Student: The target is a bacterial BLUF domain-containing protein, with this sequence: MNPVTIIYASSAVTRMTDHQLADILRVSVKNNQRDNITGILVYKEGNFMQVLEGDEDMVGKTHAKILADPRHKGVITLIRKPIKNRVFNTWAMGFKNADKLSIDEKKHCSDFLDRPLTDDKYVKDPSIAIRLLLTFNNSIR

The starting nanobody, numbered sequentially along its chain, is: EVQLVESGGGLVQAGGSLRLSCVASGIISDKSVTAWYRQPPGNERDWVATIFDGFKMEADSVKGRFTVSRDNAKNTLYLQMNSLEPEDTATYYCWDVKKDIWGQGTLVTVSS

Computed backbone of the complex, before any changes:
Amino acid sequence: MNPVTIIYASSAVTRMTDHQLADILRVSVKNNQRDNITGILVYKEGNFMQVLEGDEDMVGKTHAKILADPRHKGVITLIRKPIKNRVFNTWAMGFKNADKLSIDEKKHCSDFLDRPLTDDKYVKDPSIAIRLLLTFNNSIR
Amino acid sequence: EVQLVESGGGLVQAGGSLRLSCVASGIISDKSVTAWYRQPPGNERDWVATIFDGFKMEADSVKGRFTVSRDNAKNTLYLQMNSLEPEDTATYYCWDVKKDIWGQGTLVTVSS
């Protein structure tokens, strides 16, 4: 009804294993399919960056659960804006672990590899966060 | 393949206004993410404003004075600059965020 986009960054309380990340993704895909939410999640060196798009009420409820999740801390909302059309609409929750990029992927993502996902630059220039998410969105298979 | 061309720069007195244009050679849609940056003489490029699927963001230094807009029928991004100050003097660039394509820039000089 009233679509919104929310982009945030956060720090995992502890470094995540592959199994922990897979479990987060599995639950997120199931819940987002139910709630007609789409987005992607990027993990790098203990930090997350995520975009969620969907109905304002549903995304707001999901965002509130994310803020309360004890597995991460220091949540910084970079963008919270109404939209007319979704941009990140390919997956209920796409996922990329930026710690495990191939040589080819590193070339395409090099702009982002020398900064933590929680770097203050993304607060000062949100378009860089949008580009990061678009770049990794294209790399998800 | 896609090219961006900025125009509308020039010399203006402090307090004045200018409207910059950025014309794309490809198709611009509401899903396009396009931004304005500026590079003051001898300094790095600074973010100015971004337009993304019906919403807009402006840097704090220009909020309330600059407005970004897009005319999809003309494949053109605009930056309306009001209440210009000498500190706004810079070469202004548009950037297609998704395609990572920059224009060549247009110079804005604000005299005191």

How does it sit?

Tutor: All structures and binding effects here are computed, not measured. In CDR2, the binder's Phe52, Asp53, Phe55 and Met57 lie along a target strand and loop between Ile79 and Val87. Phe52 and CDR1's Val33 meet the target's helical Ile130, while CDR3's Trp95, Val97 and Asp100 surround its Arg131. From the framework, Tyr37 hydrogen-bonds to the target's Asp125, and Trp47 rests on Asp125 and Pro126.

Student: What does tyrosine in place of the binder's Phe55 do? That ring lies against the target's Lys81 and Ile83.

Tutor: It is predicted to diminish binding. The variant has no reliable pose, so it is only a guess that the added hydroxyl suits this largely nonpolar spot poorly.

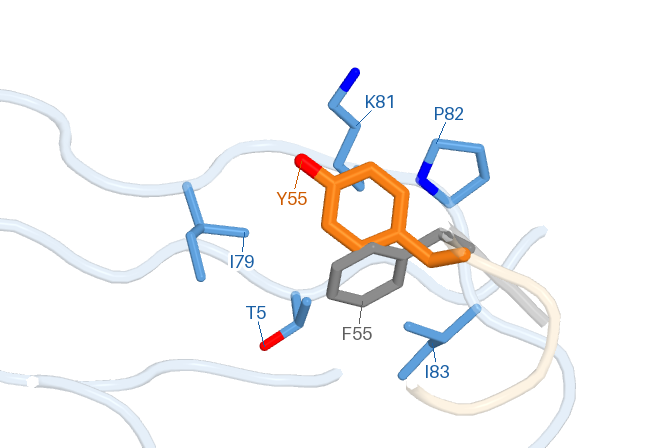
Tyrosine (orange) in place of Phe55 (gray), with target residues including Lys81 and Ile83 in blue. These views use one predicted model apiece and draw its polar contacts as dashes; the text goes by what most predictions agree on, which may be fewer bonds.

Student: And glutamine in place of the binder's Lys99, which grazes the target's Arg131?

Tutor: Predicted affinity falls. Removing a positive charge near arginine sounds helpful, but with the pose uncertain, the contacts offer no explanation.

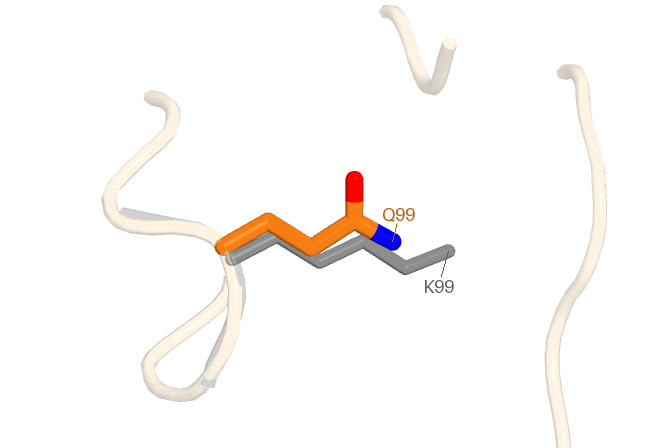
Glutamine in place of Lys99, with no target residue near enough to draw.

Student: The binder's Thr50 just brushes the target's Ser127. What about alanine there?

Tutor: That mutation is predicted to diminish binding, and no dependable pose emerges. Alanine lacks threonine's hydroxyl and branching, and either could matter.

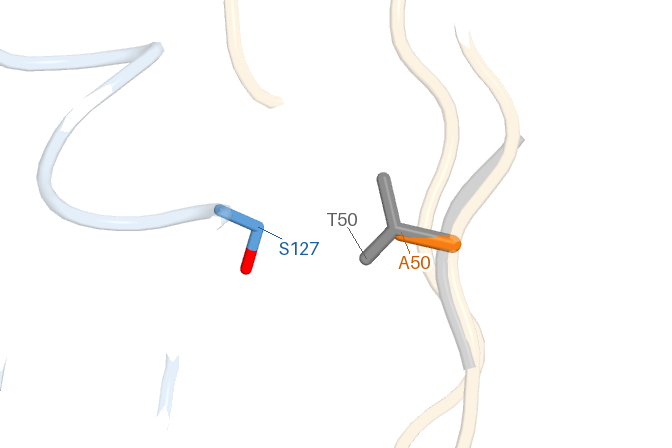
Alanine in place of Thr50, overlaid on the earlier pose near the target's Ser127.

Student: Would serine in place of Thr50, beside that same Ser127, behave differently?

Tutor: Predicted affinity falls here too, again without a trustworthy pose. A hydroxyl alone seems insufficient; threonine's methyl may help fill space or orient it.

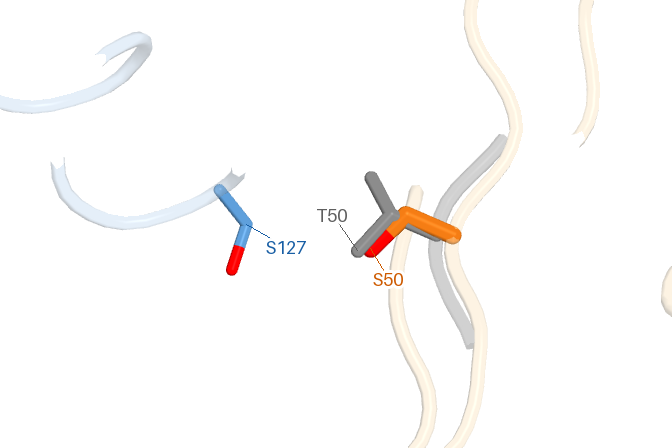
Serine in place of Thr50, overlaid on the earlier pose near the target's Ser127.

Student: The binder's Asp100 forms a salt bridge with the target's Arg131 but sits near its negatively charged Asp111. How does threonine fare there?

Tutor: Threonine is predicted to diminish binding. Its placement is uncertain, but it gives up the salt bridge, and its branched shape may fit poorly against Arg131.

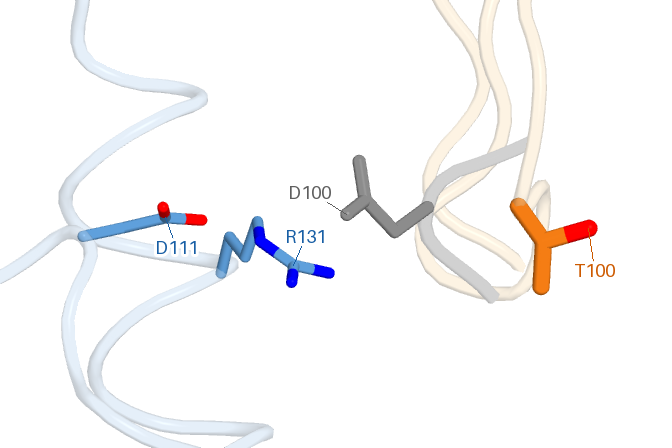
Threonine in place of Asp100, overlaid on the earlier pose with the target's Asp111 and Arg131.

Student: How about leucine in place of Phe55, against the target's Lys81 and Ile83?

Tutor: Predicted affinity falls. There is no firm pose to interpret, though hydrophobicity alone apparently cannot substitute for the flat ring.

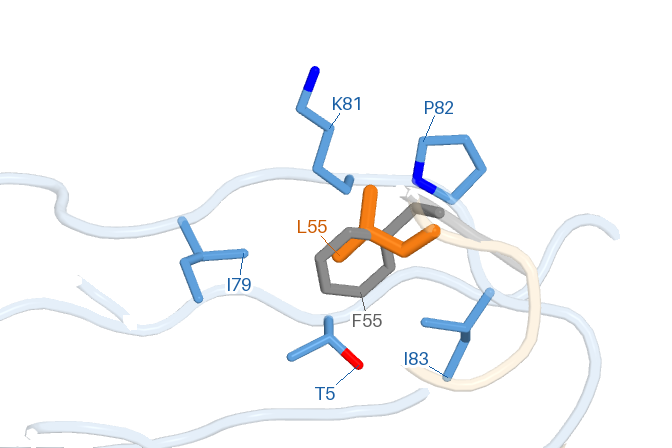
Leucine in place of Phe55, near the target's Ile79, Lys81 and Ile83.

Student: The binder's Val33 touches the target's Ile130. What happens with tryptophan in its place?

Tutor: The variant is predicted to diminish binding and cannot be placed with confidence. Such a large ring may crowd a space that valine fits.

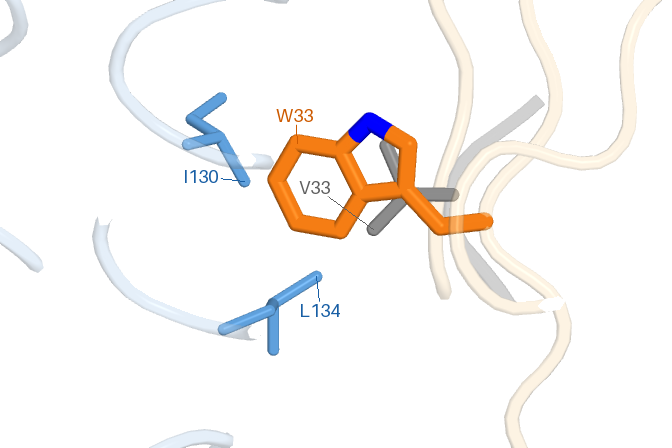
Tryptophan in place of Val33, with the target's Ile130 and Leu134.

Student: And lysine in place of Phe55, by the target's Lys81 and Ile83?

Tutor: Predicted affinity is about unchanged, so the starting design remains the incumbent. Lysine's long hydrocarbon stem might replace some ring contact, but the pose is too uncertain to tell.

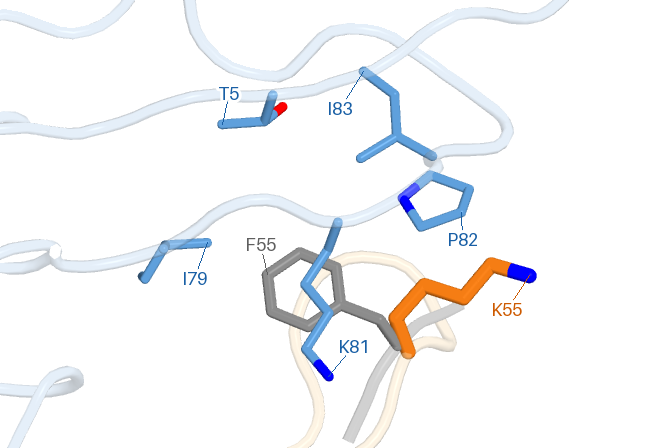
Lysine in place of Phe55, near the target's Ile79, Lys81 and Ile83.

Student: What of proline in place of Phe55, at that same contact?

Tutor: Proline is predicted to diminish binding, with no credible pose. It has little reach and restricts the backbone, possibly distorting CDR2.

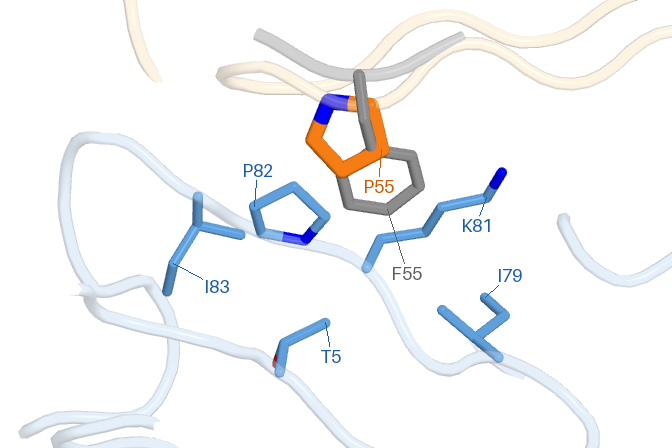
Proline in place of Phe55, overlaid on the earlier pose near the target's Lys81 and Ile83.

Student: The binder's Asp30 makes only glancing contact with the target's Asn85. What does proline do there?

Tutor: Predicted affinity falls. The pose is unresolved, leaving a stiffened CDR1 and the lost charge as possible causes.

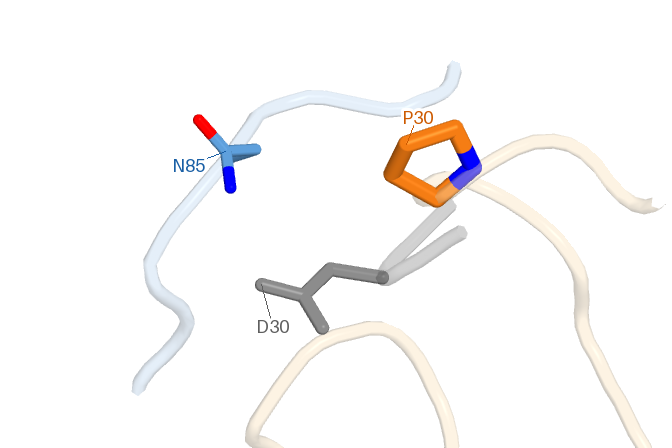
Proline in place of Asp30, with the target's Asn85.

Student: What about asparagine in place of Asp100, which pairs with the target's Arg131 near Asp111?

Tutor: This mutation is predicted to boost binding, and the variant becomes the incumbent. Asn100 still leans on Arg131, without the salt bridge or the like-charge encounter with Asp111. Since neutral threonine does not help, the benefit probably requires keeping aspartate's shape while shedding its charge.

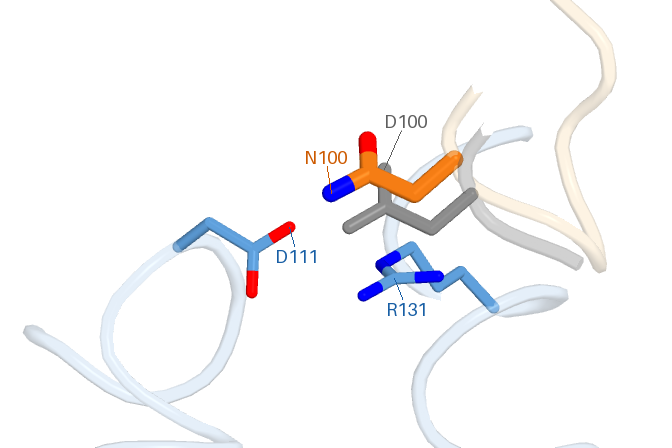
Asparagine in place of Asp100, with the target's Asp111 and Arg131.

Student: In this incumbent, Lys98 lightly touches the target's Arg131, Leu134 and Asn138. How does threonine in its place compare?

Tutor: Predicted affinity falls. Thr98 only skims Leu134, and elsewhere the binder's Phe55 loses contact with the target's Ile79. Lysine's reach may help seat the nanobody, even through light contacts.

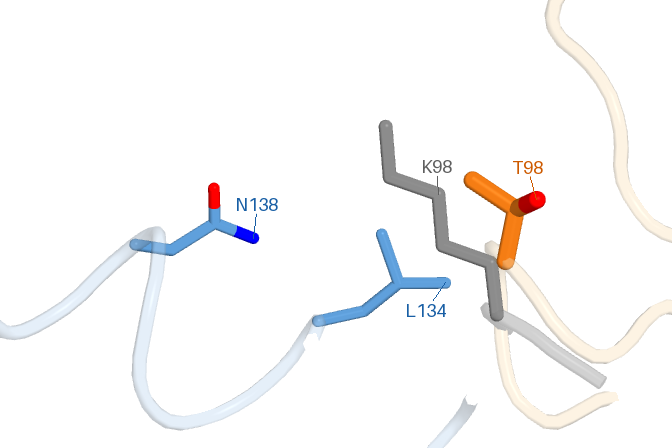
Threonine in place of Lys98, with the target's Leu134 and Asn138.

Student: The binder's Asp53 hydrogen-bonds to the backbone of the target's Asn85. What does asparagine do there?

Tutor: Predicted affinity rises sharply, giving a new incumbent that carries both asparagines. Asn53 keeps that bond, settles against the target's Ile83 and adds a backbone-to-backbone hydrogen bond with Lys84. The binder's Asp30 also comes to rest on Lys84. A neutral amide is cheaper to bury than a carboxylate, which plausibly lets the loops draw closer.

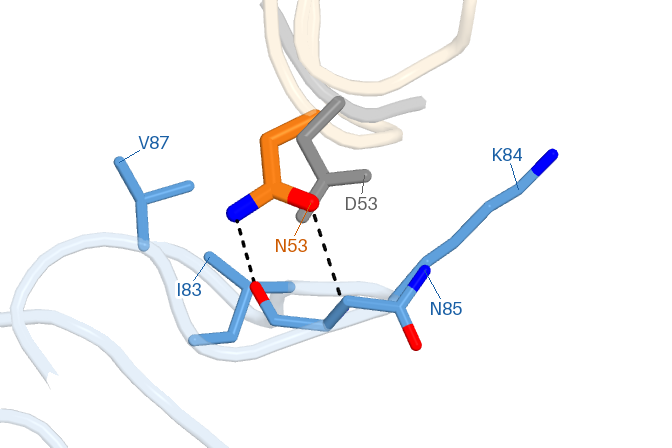
Asparagine in place of Asp53, with the target's Ile83, Lys84, Asn85 and Val87.

Student: The binder's Val97 presses on the target's Arg131 and hydrogen-bonds to it through the backbone. And with isoleucine instead?

Tutor: It is predicted to diminish binding. Ile97 keeps those contacts and reaches the target's Ser127, but the binder's Asp30 no longer rests on Lys84. The extra bulk may shift the nanobody, trading one contact for another.

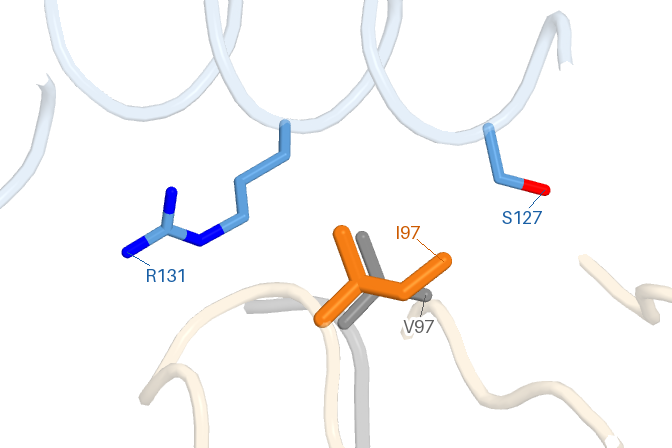
Isoleucine in place of Val97, with the target's Ser127 and Arg131.

Student: Phe55 now contacts the target's Thr5, Ile79, Lys81 and Ile83. How does leucine in its place fare in this incumbent?

Tutor: Predicted affinity falls. Leu55 retains only Lys81, and the binder's Val97 loses its backbone hydrogen bond to Arg131. Leucine seems unable to span the patch that the ring covers.

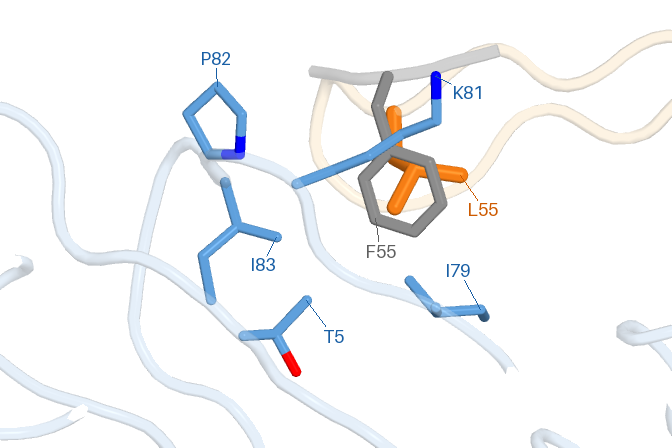
Leucine in place of Phe55, with the target's Thr5, Ile79, Lys81 and Ile83.

Student: And aspartate in place of Phe55, on that same patch?

Tutor: Aspartate is predicted to diminish binding greatly. It too touches only Lys81. The binder's Asn53 gains contact with the target's Val87, but Met57 loses Pro126. A short, charged side chain probably leaves the isoleucines uncovered, and the nearby lysine does not compensate.

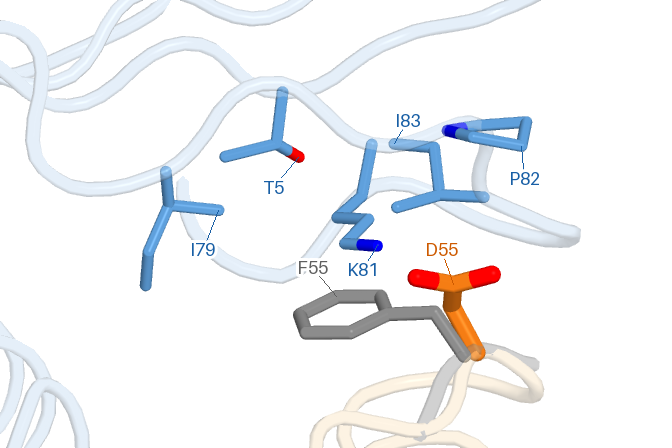
Aspartate in place of Phe55, with the target's Thr5, Ile79, Lys81 and Ile83.

Student: What about restoring aspartate in place of Asn100, which lies against the target's Arg131?

Tutor: Predicted affinity falls, although Asp100 keeps that contact and regains the salt bridge. No close encounter with Asp111 appears this time, so repulsion is an incomplete explanation. Stripping water from the charge may cost more than the bridge repays.

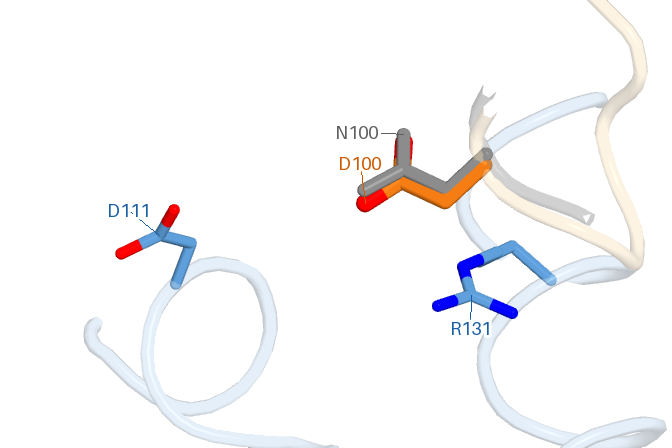
Aspartate in place of Asn100, with the target's Asp111 and Arg131.

Student: Which design comes out best overall?

Tutor: The one with asparagine in place of both Asp53 and Asp100. Its predicted affinity is far above the starting design's, though the modelled interface is only moderately confident. Its sequence is: EVQLVESGGGLVQAGGSLRLSCVASGIISDKSVTAWYRQPPGNERDWVATIFNGFKMEADSVKGRFTVSRDNAKNTLYLQMNSLEPEDTATYYCWDVKKNIWGQGTLVTVSS

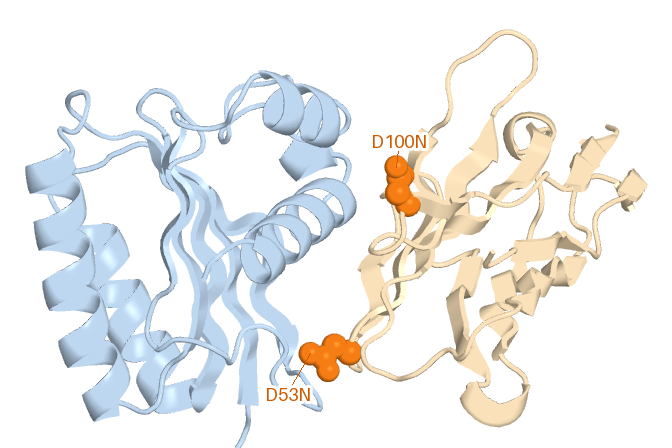
The whole final complex, with the target pale blue, the binder pale orange and the changed side chains as orange spheres.

Student: So what does this target want from a binder?

Tutor: Along the target's strand and loop, the predictions favor phenylalanine at binder position 55, covering Thr5, Ile79, Lys81 and Ile83, and a neutral amide at 53, hydrogen-bonding to the backbone of Lys84 and Asn85. The binder's Asp30 adds a salt bridge to Lys84.

On the helical side, they favor compact valines at 33 and 97, against the target's Ile130 and Arg131, threonine at 50 hydrogen-bonding to Ser127, and asparagine at 100 beside Arg131. Lysines are worth keeping at 98, which reaches Leu134, and at 99, for unclear reasons. The binder's Tyr37, Trp47, Phe52, Met57 and Trp95 supply further contact, mostly nonpolar, but no variant tests them.

The predictions argue against negative charge at 53, 55 or 100, extra bulk at 33 or 97, smaller side chains at 50 or 98, and proline at 30 or 55. Tyrosine and leucine are also poor substitutes at 55, while lysine's tie there comes only on the starting design, with an uncertain pose. Even beside the target's positive residues, an opposite charge is not automatically the favored choice.